Student: The target is an MmcQ/YjbR family DNA-binding protein from Opitutaceae: MAATLTLVRRLALALPEVTERLCHGTPTFYVRKKLMLRMWEDGETLVCKLPMELRDTLIDEAPDVFSTTDHYRDYPTVLINLNAVSPSVLATRITAAWREVAPAKLVAQHPTLST

The starting antibody Fv, numbered sequentially along each chain, is: VH: QVQLQQSGPGLVKPSGTLSLTCAVSGASGSIILEESWVRQSPGRGLEWIGGILRYRKIVYSPSLKSRVTMSVDQPKNQFSLHLTSVTAADTAVYYCARQDLDGDYWGQGTLVTVSS VL: DIQLTQSPSSLSVSVGDRVTITCRASQAIVDDDAWYQQKPGKAPKLLLYAANYLQSGVPSRFSGSGSGTDFTLTISSLQPEDFATYYCQHFSLVTFFGGGTKVEIK

This is the structural model for those sequences.
Amino acid sequence: MAATLTLVRRLALALPEVTERLCHGTPTFYVRKKLMLRMWEDGETLVCKLPMELRDTLIDEAPDVFSTTDHYRDYPTVLINLNAVSPSVLATRITAAWREVAPAKLVAQHPTLST
Amino acid sequence: QVQLQQSGPGLVKPSGTLSLTCAVSGASGSIILEESWVRQSPGRGLEWIGGILRYRKIVYSPSLKSRVTMSVDQPKNQFSLHLTSVTAADTAVYYCARQDLDGDYWGQGTLVTVSS
Amino acid sequence: DIQLTQSPSSLSVSVGDRVTITCRASQAIVDDDAWYQQKPGKAPKLLLYAANYLQSGVPSRFSGSGSGTDFTLTISSLQPEDFATYYCQHFSLVTFFGGGTKVEIK
Repeated sequence: MAATLTLVRRLALALPEVTERLCHGTPTFYVRKKLMLRMWEDGETLVCKLPMELRDTLIDEAPDVFSTTDHYRDYPTVLINLNAVSPSVLATRITAAWREVAPAKLVAQHPTLST
Repeated sequence: QVQLQQSGPGLVKPSGTLSLTCAVSGASGSIILEESWVRQSPGRGLEWIGGILRYRKIVYSPSLKSRVTMSVDQPKNQFSLHLTSVTAADTAVYYCARQDLDGDYWGQGTLVTVSS
Repeated sequence: DIQLTQSPSSLSVSVGDRVTITCRASQAIVDDDAWYQQKPGKAPKLLLYAANYLQSGVPSRFSGSGSGTDFTLTISSLQPEDFATYYCQHFSLVTFFGGGTKVEIK
């Protein structure tokens, strides 16, 4: 399956306690009450939560896939270009976003999601 | 090559339980998006029964939810369907299906007849 | 619940014809649609998803379009192997199929 909003939904909504709703008119994914993913209006850029220190490494290693802007400088997020990302990398990033944002008790209940 | 092989009885008595198993072989270790059951009445359309999503989240068709359970046997690469309190309306060809990052795969189909 | 209404229920067409099949959802659908082909005695086969992404091995004469409530499958020039029943699908957590469209010769 190609890396599209459809694949983002299939990957995100399978994770424990993830829900989707609109935020400022775009699909946005939450684990309980905390935002983990948000689509841009272009339908091709995914805002993805991650540890701040990982962001620069991802951008350095794959600048055609990962980016950021001045708006997001102080937020622990990376921009993912859905037209460039492989489906398997997208899956890894979405699971990692869940692990970053989910409550520690919820993460502990699902040890197979640590990778 | 990924293959889905169905097994289970093709004849079930009214008020009994329909039970089917799907064995998955040749999988590449790809990320599973859904493993599901779909049925089709003779000469009629397709009906999704339910799906097992990644990490064992199970979702059922609202119309069948009260009578259906699904389960996974991960060591055996098998997933199963149980439909209780069957009637003649449950007579159909039953398919198992798998969607992963690499493809969309279907079992051979099993005609299950509900008859006294 | 989302209901999918396919039209027409059947088509009589000739090889080389352009075929258009329509699927209407009871609620707006953003990107959760697919089209399946099924031949007699065979399991369904995924043709395309996310409006216009072709599954691997599907010929380019198949295309999809639409958003919101209306989606179409188009076969630009029908081939003999394309006589089949076509189903639209909506999927997210719960999956729904349309009633099918039988494409038959003549």

Tutor: All structures and outcomes here are a model's predictions, plausible but unverified by measurement.

Student: The first design puts tyrosine in place of heavy-chain Glu34, which salt-bridges target Arg10, and tryptophan in place of heavy-chain Lys57, which hydrogen-bonds to target Leu13's backbone. Is that predicted to be deleterious to binding?

Tutor: Yes, severely, and no reliable bound arrangement emerges. Losing the charge partner of Arg10 may be responsible, but so may tryptophan's bulk. We keep the starting design.

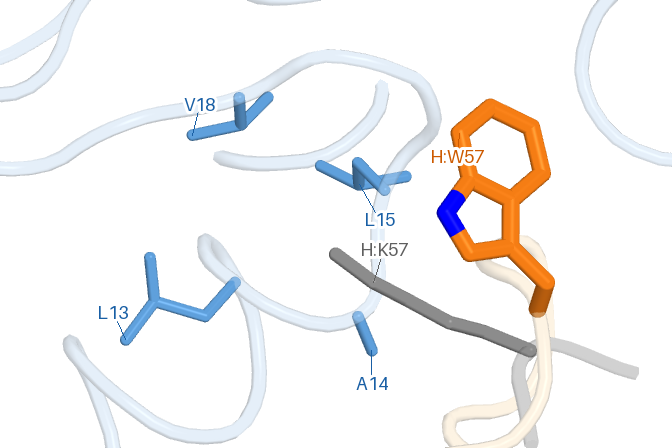
Tryptophan in place of heavy-chain Lys57 near target Leu13, Ala14, Leu15 and Val18, with old side chains gray, new ones orange and target residues blue. Here and below, any dashes link polar atoms that lie close in one sampled model; only those that persist from model to model count as bonds in the text.

Student: Light-chain Phe91 rests against target Thr6 and Arg10. Is tyrosine in its place expected to enhance or reduce affinity?

Tutor: Expected to do neither. The ring still meets Arg10, though not Thr6, and the added hydroxyl seems to offer nothing. Phenylalanine stays.

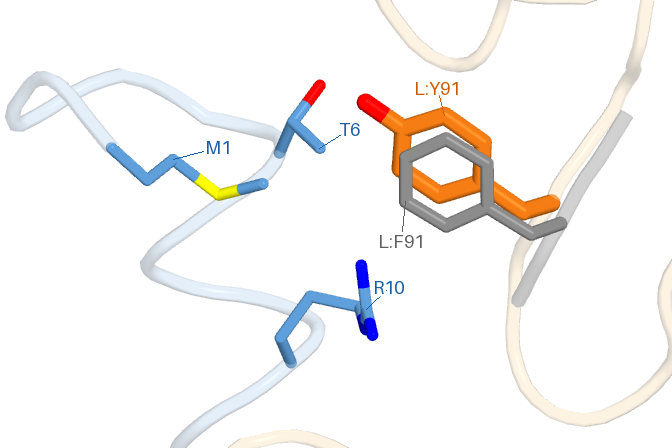
Tyrosine in place of light-chain Phe91, with target Met1, Thr6 and Arg10.

Student: Is lysine in place of light-chain Tyr53, which touches target Ala2 and Thr4, predicted to be favourable?

Tutor: Yes, favourable, and this becomes the current lead. Lysine touches only Thr4, while target Thr6 now packs against light-chain Asp32 instead of Phe91. The ring appears dispensable, but these contacts don't explain the gain.

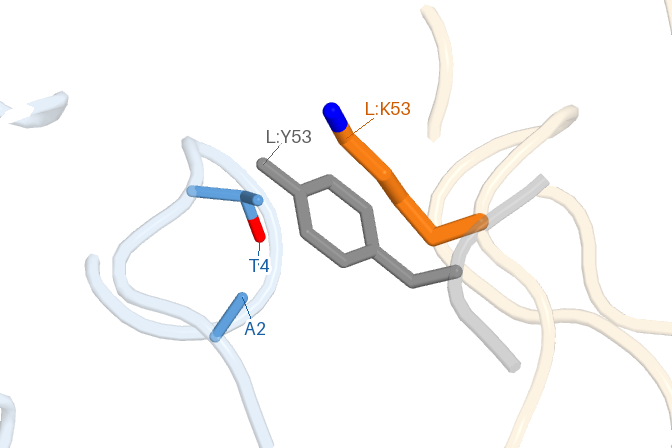
Lysine in place of light-chain Tyr53, with target Ala2 and Thr4.

Student: Take arginine in place of heavy-chain Glu34, the partner of target Arg10, and histidine in place of heavy-chain Tyr55, which contacts target Leu15 and Leu113 and hydrogen-bonds to Thr95. Any predicted binding penalty?

Tutor: Yes, a penalty, so neither is kept. Arginine finds no stable contact, and histidine touches Ala14 and Leu113 but loses Leu15 and Thr95. A positive charge facing Arg10 probably hurts, though histidine may share the blame.

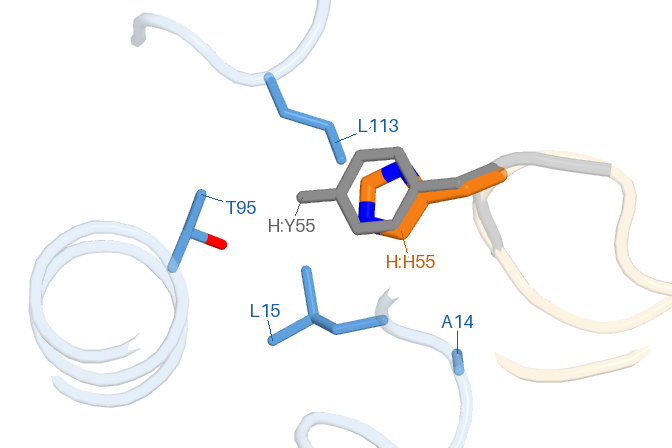
Histidine in place of heavy-chain Tyr55, with target Ala14, Leu15, Thr95 and Leu113.

Student: Light-chain Asp32 hydrogen-bonds to target Thr6 and salt-bridges Arg9, while light-chain Phe91 lies against target Arg10. With glutamate in place of Asp32 and methionine in place of Phe91, is the predicted effect on affinity positive, negative or null?

Tutor: Negative, and the current lead stands. Methionine still reaches Arg10, but glutamate merely touches Thr6, without the hydrogen bond or salt bridge. The charge is unchanged, so length may matter here, although the lost ring could also contribute.

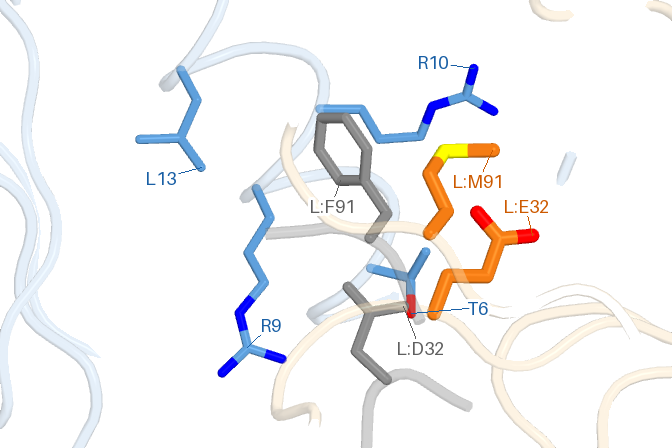
Glutamate in place of light-chain Asp32 and methionine in place of light-chain Phe91, with target Thr6, Arg9, Arg10 and Leu13.

Student: Consider glutamine in place of light-chain Val30, which has a backbone hydrogen bond to target Arg9, and lysine in place of light-chain Tyr49, which covers target Met1 and hydrogen-bonds to Ala2's backbone. Is that modelled as deleterious?

Tutor: Yes, strongly, and both are dropped. Glutamine keeps the backbone bond, but lysine only grazes Met1 and loses Ala2. Heavy-chain Leu33 also leaves Met1. That suggests the framework tyrosine helps hold the target's N-terminus.

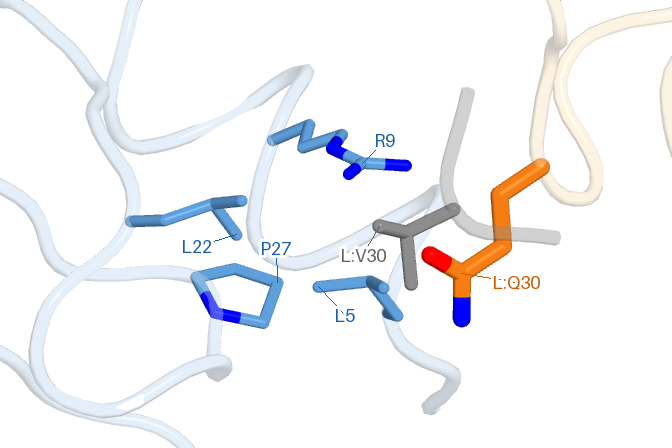
Glutamine in place of light-chain Val30, with target Leu5, Arg9, Leu22 and Pro27.

Student: Heavy-chain Gln99 touches target Met1 and hydrogen-bonds to Arg10, which light-chain Phe91 also contacts. Are leucine in place of Gln99 and isoleucine in place of Phe91 expected to enhance or reduce affinity?

Tutor: Expected to reduce it, so the current lead holds. Both touch Arg10 and leucine retains Met1, but the hydrogen bond goes, as does light-chain Leu93's contact with target Leu13. Perhaps a flat ring suits arginine better than a branched chain, but neither mutation is isolated.

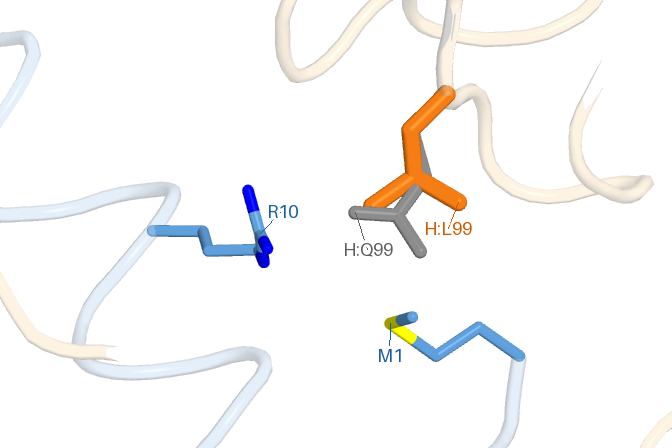
Leucine in place of heavy-chain Gln99, with target Met1 and Arg10.

Student: What about phenylalanine in place of heavy-chain Tyr55 and valine in place of heavy-chain Gln99? The old residues hydrogen-bond to target Thr95 and Arg10, respectively. Is the prediction favourable?

Tutor: Yes, favourable, and both enter the current lead. Phenylalanine keeps tyrosine's packing with target Leu15 and Leu113, while valine just brushes Met1. Both hydrogen bonds vanish, so neither seems essential. A nonpolar ring plausibly suits those leucines, though either mutation could supply the gain.

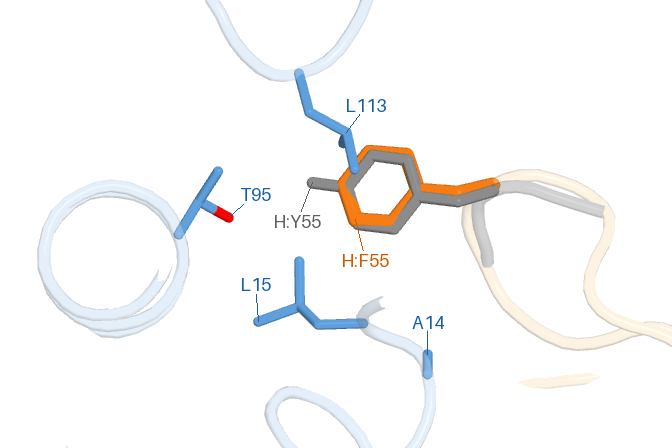
Phenylalanine in place of heavy-chain Tyr55, with target Ala14, Leu15, Thr95 and Leu113.

Student: Heavy-chain Leu33 nestles among target Met1, Leu7, Arg10 and Leu11, and heavy-chain Phe55 against Leu15 and Leu113. Any predicted penalty from methionine in place of Leu33 and asparagine in place of Phe55?

Tutor: Yes, a large one, with no trustworthy placement on the target, so we discard both. Small, polar asparagine probably suits the leucines poorly, and flexible methionine may fit less snugly.

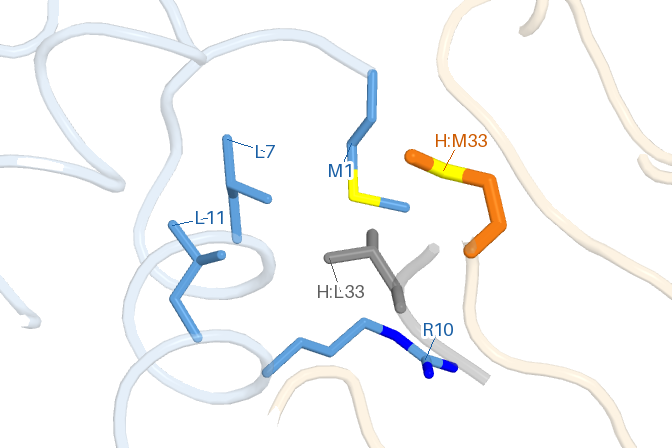
Methionine in place of heavy-chain Leu33, overlaid on the earlier design's pose, with target Met1, Leu7, Arg10 and Leu11.

Student: Now take valine in place of heavy-chain Phe55, on those same leucines, and phenylalanine in place of light-chain Leu93, which touches target Leu13. Is the computed effect positive, negative or null?

Tutor: Strongly negative, leaving the current lead unchanged. Valine reaches Leu113 but not Leu15, and the new phenylalanine has no lasting contact. Heavy-chain Arg54 picks up target Ala14 and Thr95, while heavy-chain Leu53 and Lys57 lose Ala14. Valine may be too small, or the new ring too bulky.

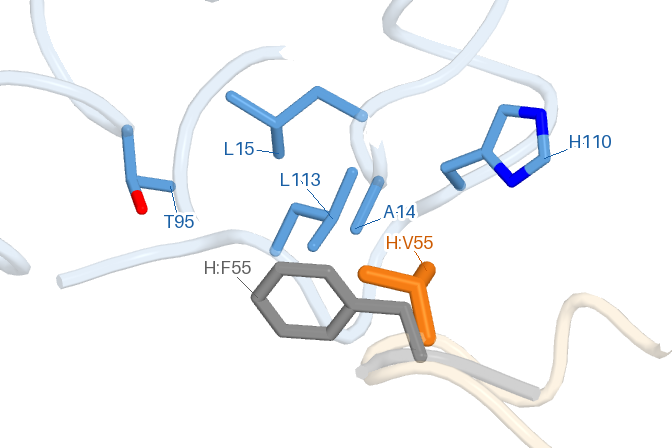
Valine in place of heavy-chain Phe55, with target Ala14, Leu15, Thr95, His110 and Leu113.

Student: Is it predicted to be deleterious to put glutamate in place of heavy-chain Leu53, which rests on target Ala14, and leucine in place of heavy-chain Phe55, which meets Leu15 and Leu113?

Tutor: Yes, badly so. The model cannot settle on a complex, and neither is retained. A charge against alanine's methyl group is probably costly, and leucine may not substitute for a ring.

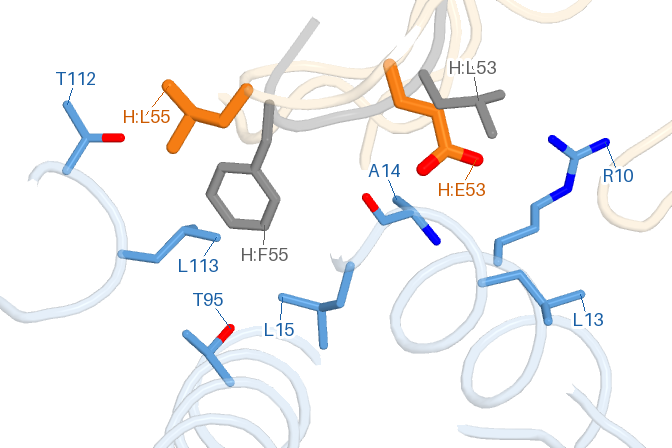
Glutamate in place of heavy-chain Leu53 and leucine in place of heavy-chain Phe55, overlaid on the earlier design's pose, near target Leu13, Ala14, Leu15 and Leu113.

Student: Heavy-chain Lys57 contacts target Ala14 and bonds to Leu13's backbone, while light-chain Asp32 bonds to target Thr6 and salt-bridges Arg9. Is asparagine in place of each expected to enhance or reduce affinity?

Tutor: Expected to reduce it greatly, so both stay as they were. Asn57 loses the backbone bond and hardly reaches Ala14. Asn32 hydrogen-bonds to Thr6 and Arg9 but cannot form a salt bridge. Lost reach and lost charge may both count.

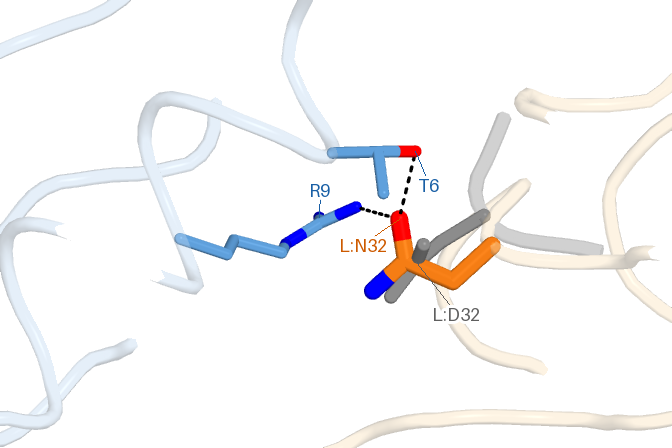
Asparagine in place of light-chain Asp32, with target Thr6 and Arg9.

Student: Is phenylalanine in place of heavy-chain Leu33, amid target Met1, Leu7, Arg10 and Leu11, predicted to be favourable?

Tutor: No, unfavourable, and leucine stays. The ring keeps those neighbours except Leu11. Heavy-chain Lys57 gains a bond to target Leu15's backbone, but heavy-chain Leu101 loses target Leu7 and light-chain Ala50 loses Thr4. The site seems to prefer leucine's shape.

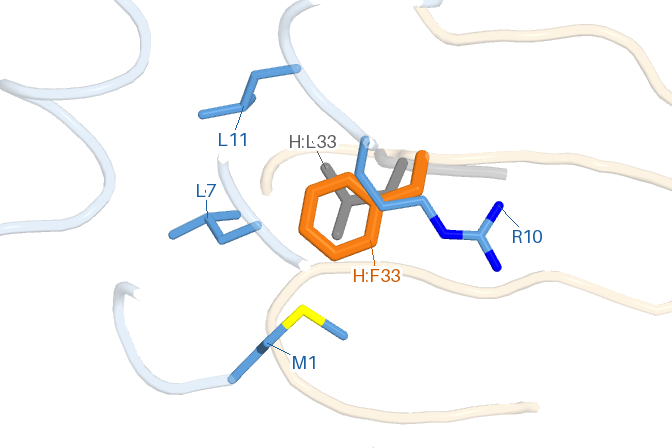
Phenylalanine in place of heavy-chain Leu33, with target Met1, Leu7, Arg10 and Leu11.

Student: Light-chain Ile29 has no consistent target contact, and light-chain Leu93 touches target Leu13. Any predicted penalty from glycine in place of each?

Tutor: None; it's a bonus, and this becomes the current lead. Light-chain Gly29 and Val30 gain backbone hydrogen bonds to target Arg9, and Asp32 gains one to Thr6's backbone. Gly93 scarcely meets Leu13, but light-chain Phe91 now does. Some packing goes, including heavy-chain Leu33 against target Leu11. Removing side chains may let the loops settle closer, though the credit can't be divided.

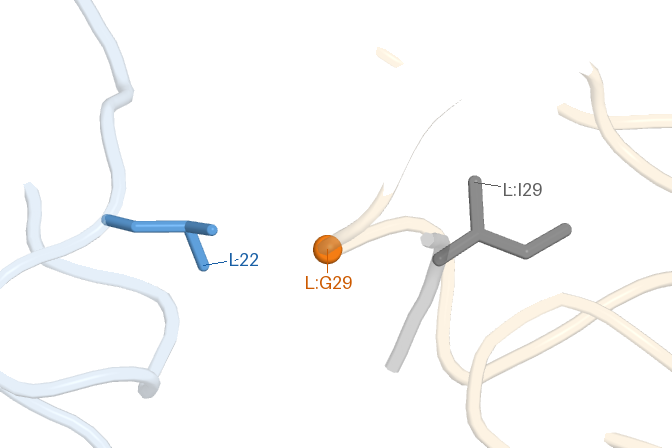
Glycine in place of light-chain Ile29, with target Leu22 and the old binder overlaid on the new pose.

Student: Take isoleucine in place of heavy-chain Asp100, which has no stable target contact, and tryptophan in place of light-chain Phe91, now against target Arg9, Arg10 and Leu13. Is the predicted effect positive, negative or null?

Tutor: Negative, so neither is adopted. Isoleucine gains no firm contact, and tryptophan keeps the same partners, but light-chain Asp32 loses its packing and backbone bond with target Thr6. The larger ring may crowd it, or Asp100 may support its own loop.

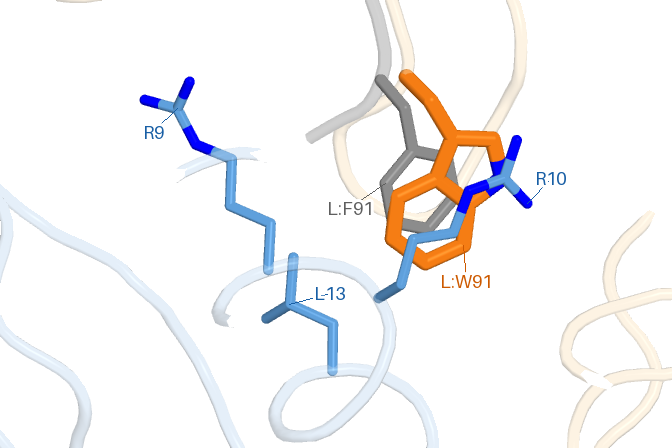
Tryptophan in place of light-chain Phe91, with target Arg9, Arg10 and Leu13.

Student: Which design is best overall?

Tutor: The one carrying heavy-chain Phe55 and Val99 with light-chain Gly29, Lys53 and Gly93. It is predicted to bind far better than the start, with a confidently modelled interface: VH: QVQLQQSGPGLVKPSGTLSLTCAVSGASGSIILEESWVRQSPGRGLEWIGGILRFRKIVYSPSLKSRVTMSVDQPKNQFSLHLTSVTAADTAVYYCARVDLDGDYWGQGTLVTVSS VL: DIQLTQSPSSLSVSVGDRVTITCRASQAGVDDDAWYQQKPGKAPKLLLYAANKLQSGVPSRFSGSGSGTDFTLTISSLQPEDFATYYCQHFSGVTFFGGGTKVEIK

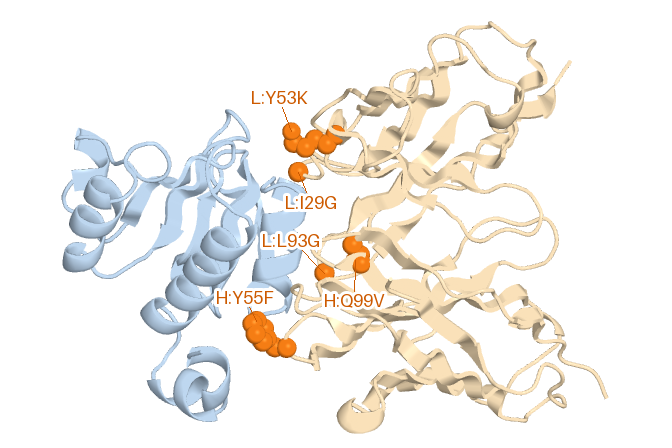
The whole final complex, target pale blue and binder pale orange, with side chains that differ from the start as orange spheres.

Student: What does this target want from a binder?

Tutor: The predictions favour acidic partners for its helical arginines: heavy-chain Glu34 for Arg10 and the short light-chain Asp32 for Arg9. Glycines at light-chain 29 and 93 together appear to ease backbone bonding to Arg9.

They favour six-membered aromatic rings at heavy-chain 55 for target Leu15 and Leu113, light-chain 91 for Arg10, and light-chain 49 for Met1. Heavy-chain Leu33 and Leu101 cover target Met1 and Leu7, heavy-chain Leu53 covers Ala14, and the long heavy-chain Lys57 reaches Leu13's backbone.

They argue against removing those acidic charges, shrinking those rings, putting charged or polar groups on the nonpolar patches, and adding bulk at heavy-chain 33 or a larger ring at light-chain 91. Most of these lessons come from paired mutations, so each position's role remains an inference.